# Editing a minibinder against TabA

The target is the bacterial toxin-antitoxin biofilm protein TabA.

Target sequence: MIVDQIKNAELYACISERINKALNYIKRTDFLKMEPGKYEIDDDNIFAIVNNYETKDPAECNFETHKKYIDVQYVAKGVELMGYAPLDNQEVIAPYSEENDITFYKGEKSFTKVDEGMFAIFFPNDVHTPGAKKDNPQSVRKVVVKVKVD

Starting binder sequence: QSDAQELRDAALLVLADFPEIRRQIERKRDEPDPQKVITAIFVVLAYMNNNGATAADFDRARLRRLLDLIKRIAKDQTKEEALARSYPLN

Predicted structure:
């Protein structure tokens, strides 16, 4: 797991070419002018999902991993808590779905605050929970850039 | 009508306006195990919730019927409880 401000994105450019492209896309895009939806950046290798939602109680949020894609999550407006634990024998609620690239878990997790202008990177072994409220429900403009593992 | 078929029919009604996602349940048409059908329903609804779906995006009576069916049929209530938290219907 990586969590930082988007202004510091250059520190992470060396991880992979596709992660660097994802972070550069985030830096150069005004997501507040975009409609929610899916946006291709490099065919199915890199694409963005732009959403609006209200944050909710941490107990209402899912706990998941992805096998085919790395998540580069960016908070364009608002704030949320993101839950995290390393993958380590958690109870599986739903086995891997090939169609959705997702496995669901339950288990203990730690929450970190992700403010407006911050990003988080979740790799396949990072079990994560997006969308949790800090105090009261808050409207969030959320971007998830999916970066194919290779 | 079997439990598996009752679950599929209820889920397809909930997902009537979401054809691409509904296809995942339709792919389970021959699945006789209601627990595997519940898992498939959980995955699609949890996936949609991750992408901002709420109870307001569905017919509330259909969603309530589906969650009640899952609660009745599931051997383990973990999935029903997670969905009820993700899609509150007070």
């Amino acid at each position: 797991m990586i969590v930082d401000q988007i202004k510091n994105a250059e520190l992470y450019a060396c991880i992979s070419e596709r992660i660097n492209k994802a972070l550069n896309y985030i830096k150069r895009t005004d997501f507040l002018k975009m409609e929610p939806g899916k946006y291709e950046i490099d065919d199915d290798n890199i694409f963005a999902i732009v959403n609006n939602y209200e944050t909710k109680d941490p107990a209402e949020c899912n706990f998941e991993t992805h096998k085919k894609y790395i998540d580069v999550q960016y908070v364009a407006k608002g704030v949320e808590l993101m839950g995290y634990a390393p993958l380590d024998n958690q109870e599986v609620i739903a086995p891997y779905s090939e169609e959705n690239d997702i496995t669901f878990y339950k288990g203990e997790k730690s929450f970190t605050k992700v403010d407006e202008g911050m990003f988080a990177i979740f790799f396949p072994n990072d079990v994560h929970t997006p969308g949790a409220k800090k105090d009261n429900p808050q409207s969030v403009r959320k971007v998830v850039v999916k970066v194919k593992v290779d | 009508q079997s439990d598996a078929q009752e679950l599929r029919d209820a889920a397809l009604l909930v997902l009537a306006d979401f054809p691409e996602i509904r296809r995942q349940i339709e792919r389970k048409r021959d699945e006789p195990d209601p627990q595997k059908v519940i898992t498939a329903i959980f995955v699609v609804l949890a996936y949609m919730n991750n992408n901002g779906a709420t109870a307001a995006d569905f017919d509330r009576a259909r969603l309530r019927r589906l969650l009640d069916l899952i609660k009745r049929i599931a051997k383990d209530q973990t999935k029903e409880e997670a969905l009820a938290r993700s899609y509150p219907l007070n």

All structures and outcomes here are computed, with changes in binding judged by how a prediction scores the interface rather than by experiment.

## 1. Gly52 to Phe

What happens if the binder's Gly52, a loop residue that only grazes the target's Tyr53, becomes Phe? The variant is a poorer predicted binder than the starting design, and it cannot be placed reliably on the target. The loop may need glycine's flexibility or lack room for a ring.

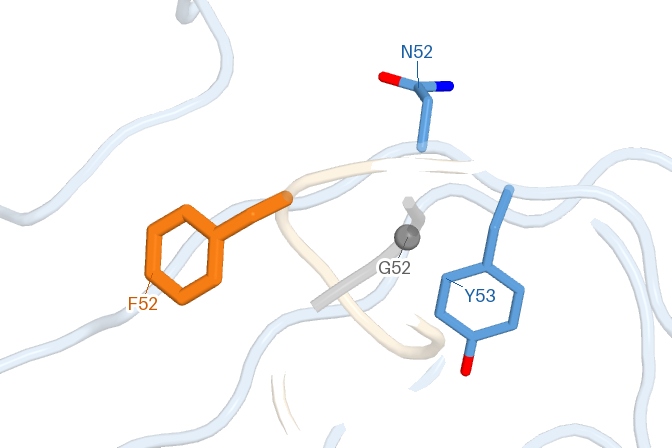
Gly52 to Phe overlaid on the earlier pose near the target's Asn52 and Tyr53, with the old side chain gray, the new one orange and target residues blue. The close-ups each come from a single predicted structure, whose polar contacts are dashed; only those that persist from model to model count as bonds in the text.

## 2. Val43 to Trp

In the binder's third helix, Val43 rests against the target's Phe104. Would Trp do better there? By the score it is inferior, and its binding geometry is uncertain. More hydrophobic surface helps only where it fits, and this space probably suits a compact side chain.

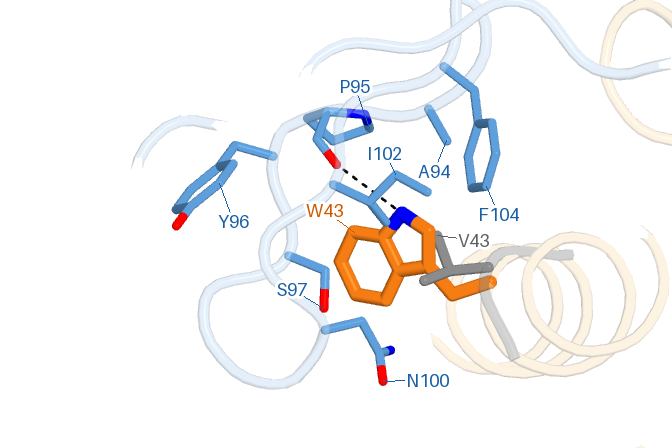
Val43 to Trp, with target residues including Asn100, Ile102 and Phe104.

## 3. Ala46 to Val

One turn along, Ala46 also touches the target's Phe104, and its backbone hydrogen-bonds to the target's Asn62. How does Val compare? Predicted binding is poorer, with no dependable pose. The helix may lie too close to the target for a branched side chain, and Val is also less comfortable in helices.

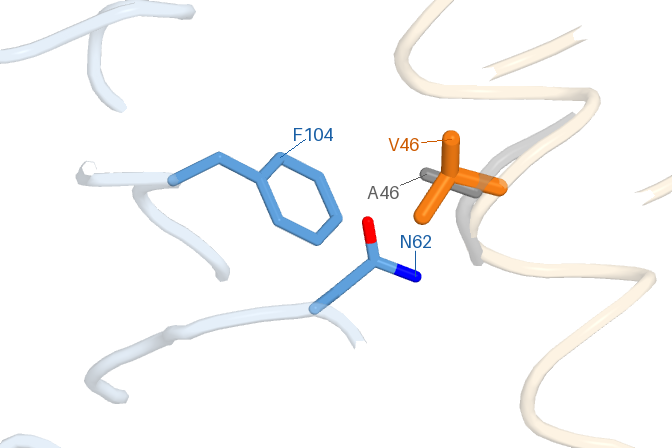
Ala46 to Val beside the target's Asn62 and Phe104.

## 4. Phe42 to Met

Phe42, on the same helix, covers the target's hydrophobic Ile93, Ala94 and Phe104. Can Met take its place? This variant is inferior by the score and finds no convincing position on the target. Hydrophobicity alone seems insufficient, so the ring's flat, rigid shape probably matters.

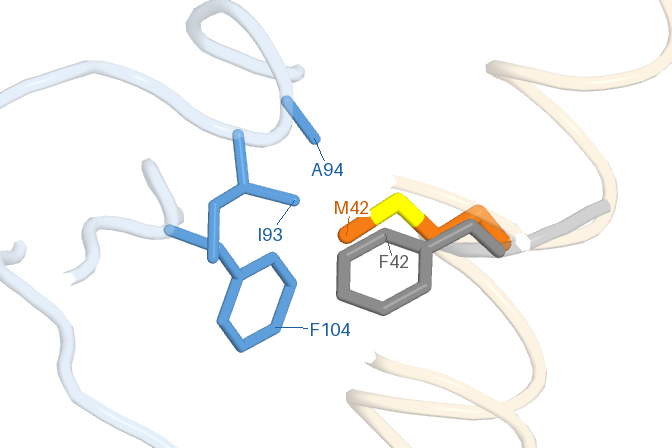
Phe42 to Met with the target's Ile93, Ala94 and Phe104.

## 5. Arg85 to Pro

Arg85, in the binder's fifth helix, lies against the target's Ala59 and Glu60 and hydrogen-bonds to the Ala59 backbone. What does Pro do here? The score is about level, and the starting design stays. Pro keeps only the contact with Glu60, suggesting that the arginine's hydrogen bond contributes little.

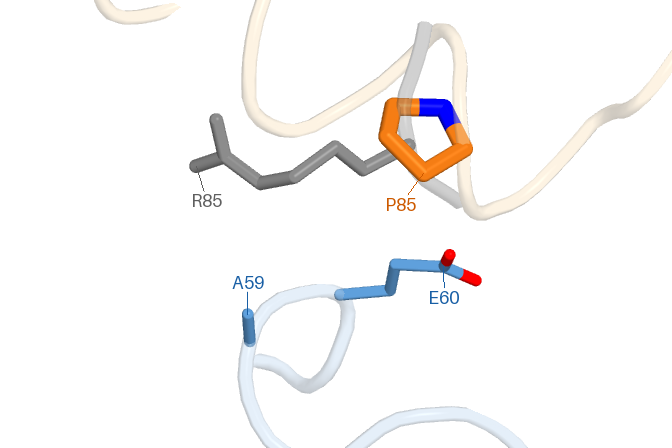
Arg85 to Pro next to the target's Ala59 and Glu60.

## 6. Asn49 to Phe

Back on the third helix, Asn49 hydrogen-bonds to the target's Lys56. What follows from changing it to Phe? The result is a poorer predicted binder whose placement is unclear. A phenyl ring cannot replace that hydrogen bond, and it may crowd this polar site.

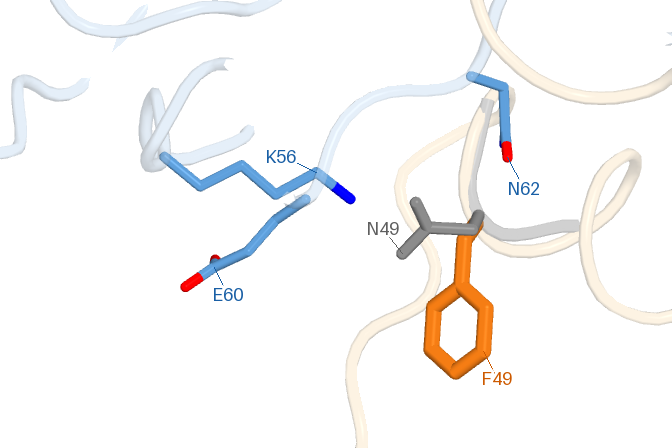
Asn49 to Phe overlaid on the earlier pose, with the target's Lys56, Glu60 and Asn62.

## 7. Arg27 to Tyr

From the binder's second helix, Arg27 forms a salt bridge with the target's Glu99. How does Tyr fare instead? It is inferior by the score, and the prediction settles on no trustworthy arrangement. Losing the positive charge opposite Glu99 is the likely cost.

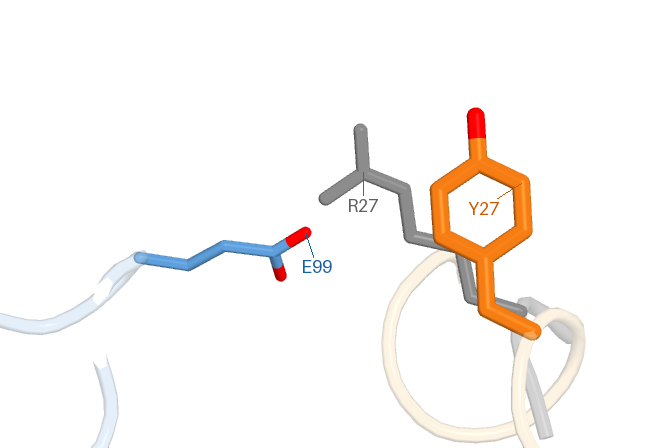
Arg27 to Tyr with the target's Glu99.

## 8. Asn49 to Ser

Suppose Asn49, with its hydrogen bond to the target's Lys56, becomes Ser? This gives a better predicted binder, which becomes the best design so far. Ser49 hydrogen-bonds to Lys56 through both its side chain and its backbone. A short polar group may let the helix approach more closely, as Phe could not.

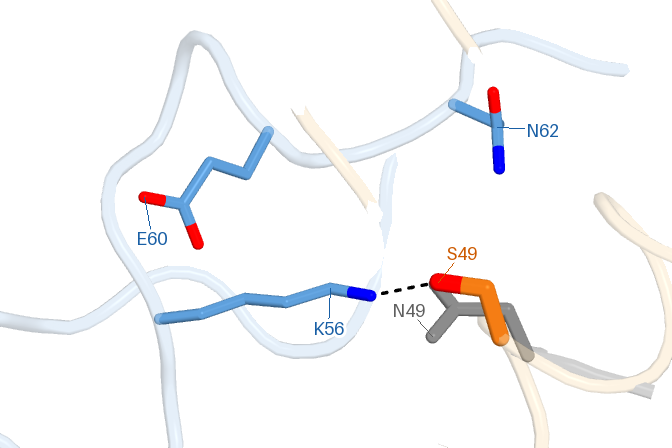
Asn49 to Ser among the target's Lys56, Glu60 and Asn62.

## 9. Ser86 to Tyr

With Ser49 in place, consider the binder's Ser86, which hydrogen-bonds from the fifth helix to the backbone of the target's Glu60. Can Tyr serve? It is far inferior by the score, leaving the pose in doubt. Both residues carry a hydroxyl, but tyrosine's probably reaches too far to make the same bond.

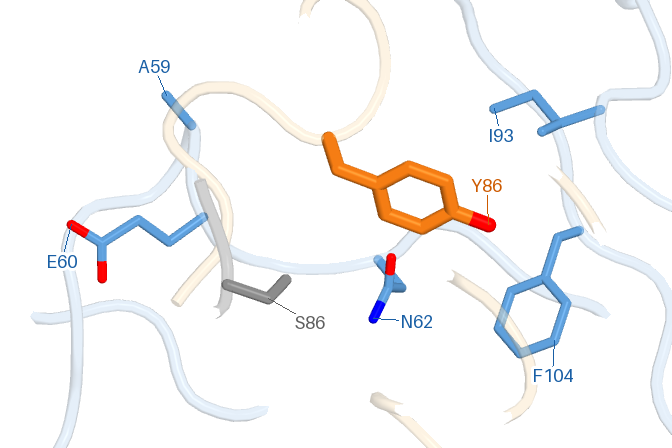
Ser86 to Tyr overlaid on the earlier pose, with target residues including Ala59, Glu60 and Asn62.

## 10. Val43 to Arg

What if Val43, against the target's Phe104, becomes Arg? The variant is a much poorer predicted binder, with no reliable fit to the target. Arg and Trp differ in chemistry but are both much larger than Val, which points to limited room. Burying a charge could add to the cost.

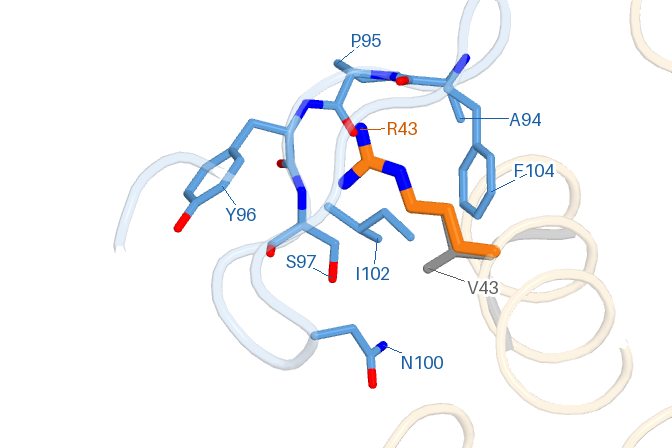
Val43 to Arg overlaid on the earlier pose, with target residues including Asn100, Ile102 and Phe104.

## 11. Phe42 to Trp

How does Trp compare with Phe42 on the target's Ile93, Ala94 and Phe104? By the score it is greatly inferior, and where it would bind is uncertain. Taken with Met, this suggests a patch that wants an aromatic ring of a particular size.

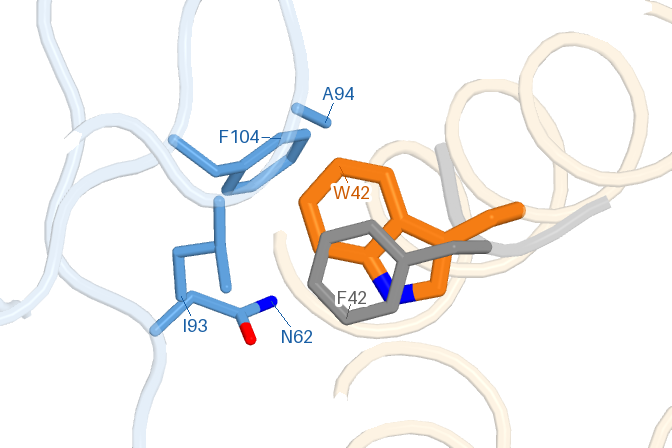
Phe42 to Trp with the target's Asn62, Ile93, Ala94 and Phe104.

## 12. Leu12 to Val

Leu12, in the binder's first helix, has no lasting contact with the target. What does changing it to Val do? The variant is superior by the score and takes over as the best design so far. Val12 makes no lasting contact either, and the binder's Lys79 stops leaning on the target's Ile93. These contacts do not explain the gain, though a shift in the binder's internal packing might.

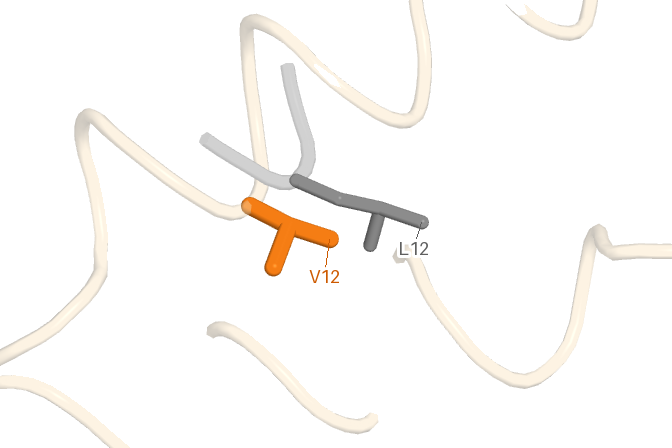
Leu12 to Val, with no target residue near enough to draw.

## 13. Ser49 to Arg

The design now carries Val12 and Ser49, whose backbone and side chain both bond to the target's Lys56. What if Ser49 becomes Arg? Predicted binding is far poorer, and no credible pose emerges. Arg brings bulk, as Phe did, and its positive charge probably repels the lysine.

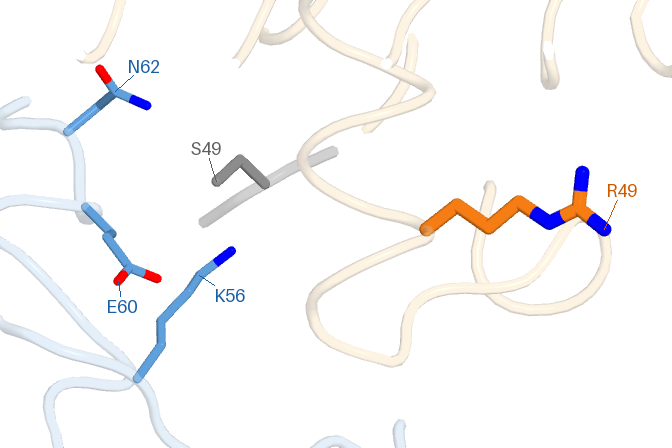
Ser49 to Arg overlaid on the earlier pose, with the target's Lys56, Glu60 and Asn62.

## 14. Phe42 to Lys

Could Lys stand in for Phe42 against the target's Ile93, Ala94 and Phe104? It proves far inferior by the score, without a dependable placement. Like Met it lacks the ring, and it presumably also pays for bringing a charge onto a hydrophobic surface.

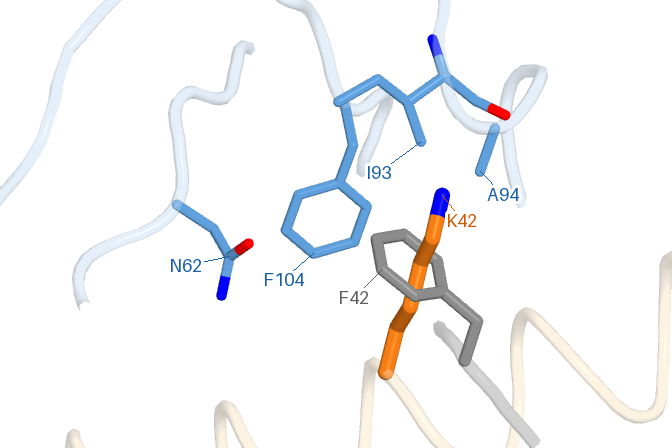
Phe42 to Lys overlaid on the earlier pose, with the target's Asn62, Ile93, Ala94 and Phe104.

## 15. Tyr47 to Lys

In the best design so far, Tyr47 on the third helix only brushes the target's Ile49, Ile102 and Phe104. What does Lys do here? It makes a much better predicted binder, and the edit is kept. Lys47 lies against the target's Asn100 and Ile102, while the binder's Lys79 regains its packing against Ile93. The flexible chain probably settles where the stiff ring could not. No salt bridge appears, so any help from the charge is unclear.

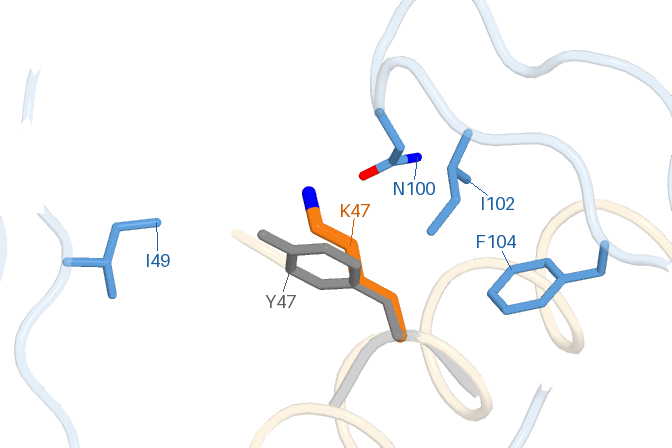
Tyr47 to Lys with the target's Ile49, Asn100, Ile102 and Phe104.

## 16. Gly52 to Met

With Lys47 added, how does Met fare in place of the loop's Gly52, which just skims the target's Tyr53? The variant is far inferior by the score. Met52 finds no consistent partner, and the binder's Ala46 trades packing against the target's Asn62 for a backbone hydrogen bond to it. As with Phe, the loop may need a shape that glycine adopts most easily.

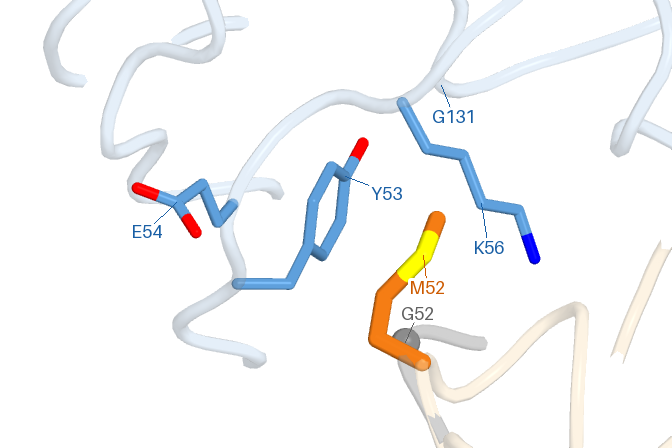
Gly52 to Met near the target's Tyr53, Glu54, Lys56 and Gly131.

## 17. Asn51 to Gly

The binder's Asn51, at the end of the third helix, hydrogen-bonds through its backbone to the target's own Asn51. What happens with Gly? It is a much poorer predicted binder. The bond disappears, leaving only faint contact with the target's Asn51 and Tyr53. The binder's Lys47 also leaves the target's Ile102, and Ala46 and Asn50 rearrange their contacts with the target's Asn62. Glycine's freedom probably loosens this end of the helix.

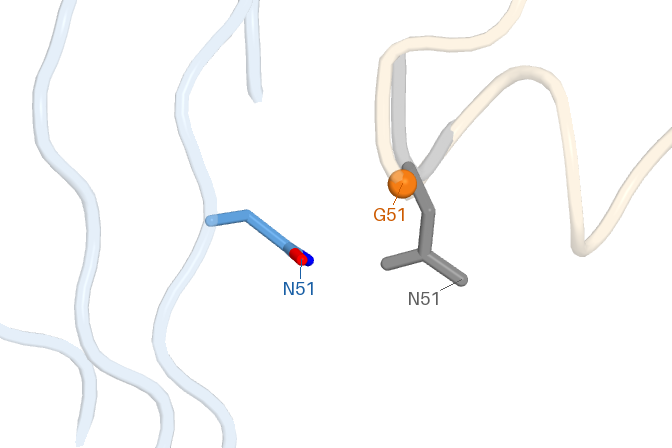
Asn51 to Gly beside the target's Asn51.

## What TabA asks of a binder

The best design overall combines Asn49 to Ser, Leu12 to Val and Tyr47 to Lys. It is far superior to the start by the score, and its interface is predicted with confidence.

Final binder sequence: QSDAQELRDAAVLVLADFPEIRRQIERKRDEPDPQKVITAIFVVLAKMSNNGATAADFDRARLRRLLDLIKRIAKDQTKEEALARSYPLN

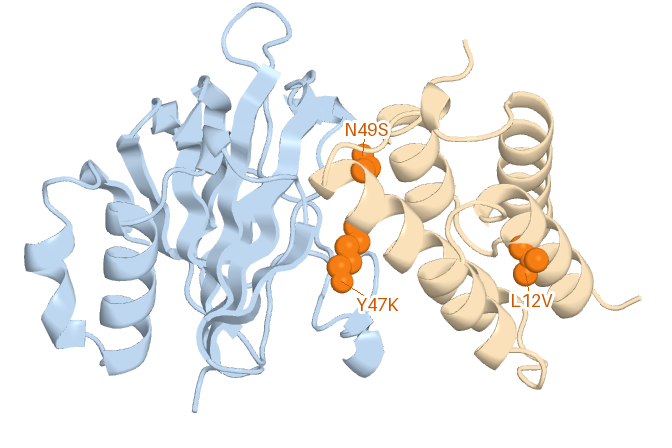
The final complex, with the target pale blue, the binder pale orange and the side chains that differ from the start as orange spheres.

The predictions favor a closely fitted third helix. Binder positions 42, 43 and 46 gather around the target's Phe104 and prefer Phe, a compact Val and a small Ala, respectively. Position 47 does better with flexible Lys along the target's Asn100 and Ile102, and position 49 with small, polar Ser facing the target's Lys56. Asn51 followed by Gly52 is favored where the helix meets the loop.

On the flanks, the predictions favor a positive Arg27 opposite the target's Glu99 and a short Ser86 bonding to the backbone of the target's Glu60. Position 85 tolerates Pro, and Val12 helps for reasons that remain unclear. The binder's Gln24, Asn50, Thr78 and Lys79 also contact the target, but no step tests them.

The edits predicted to hurt are added bulk at 43, 46, 49, 52 or 86, positive charge at 42, 43 or 49, Met or Trp in place of Phe42, Tyr in place of Arg27, and glycine at 51.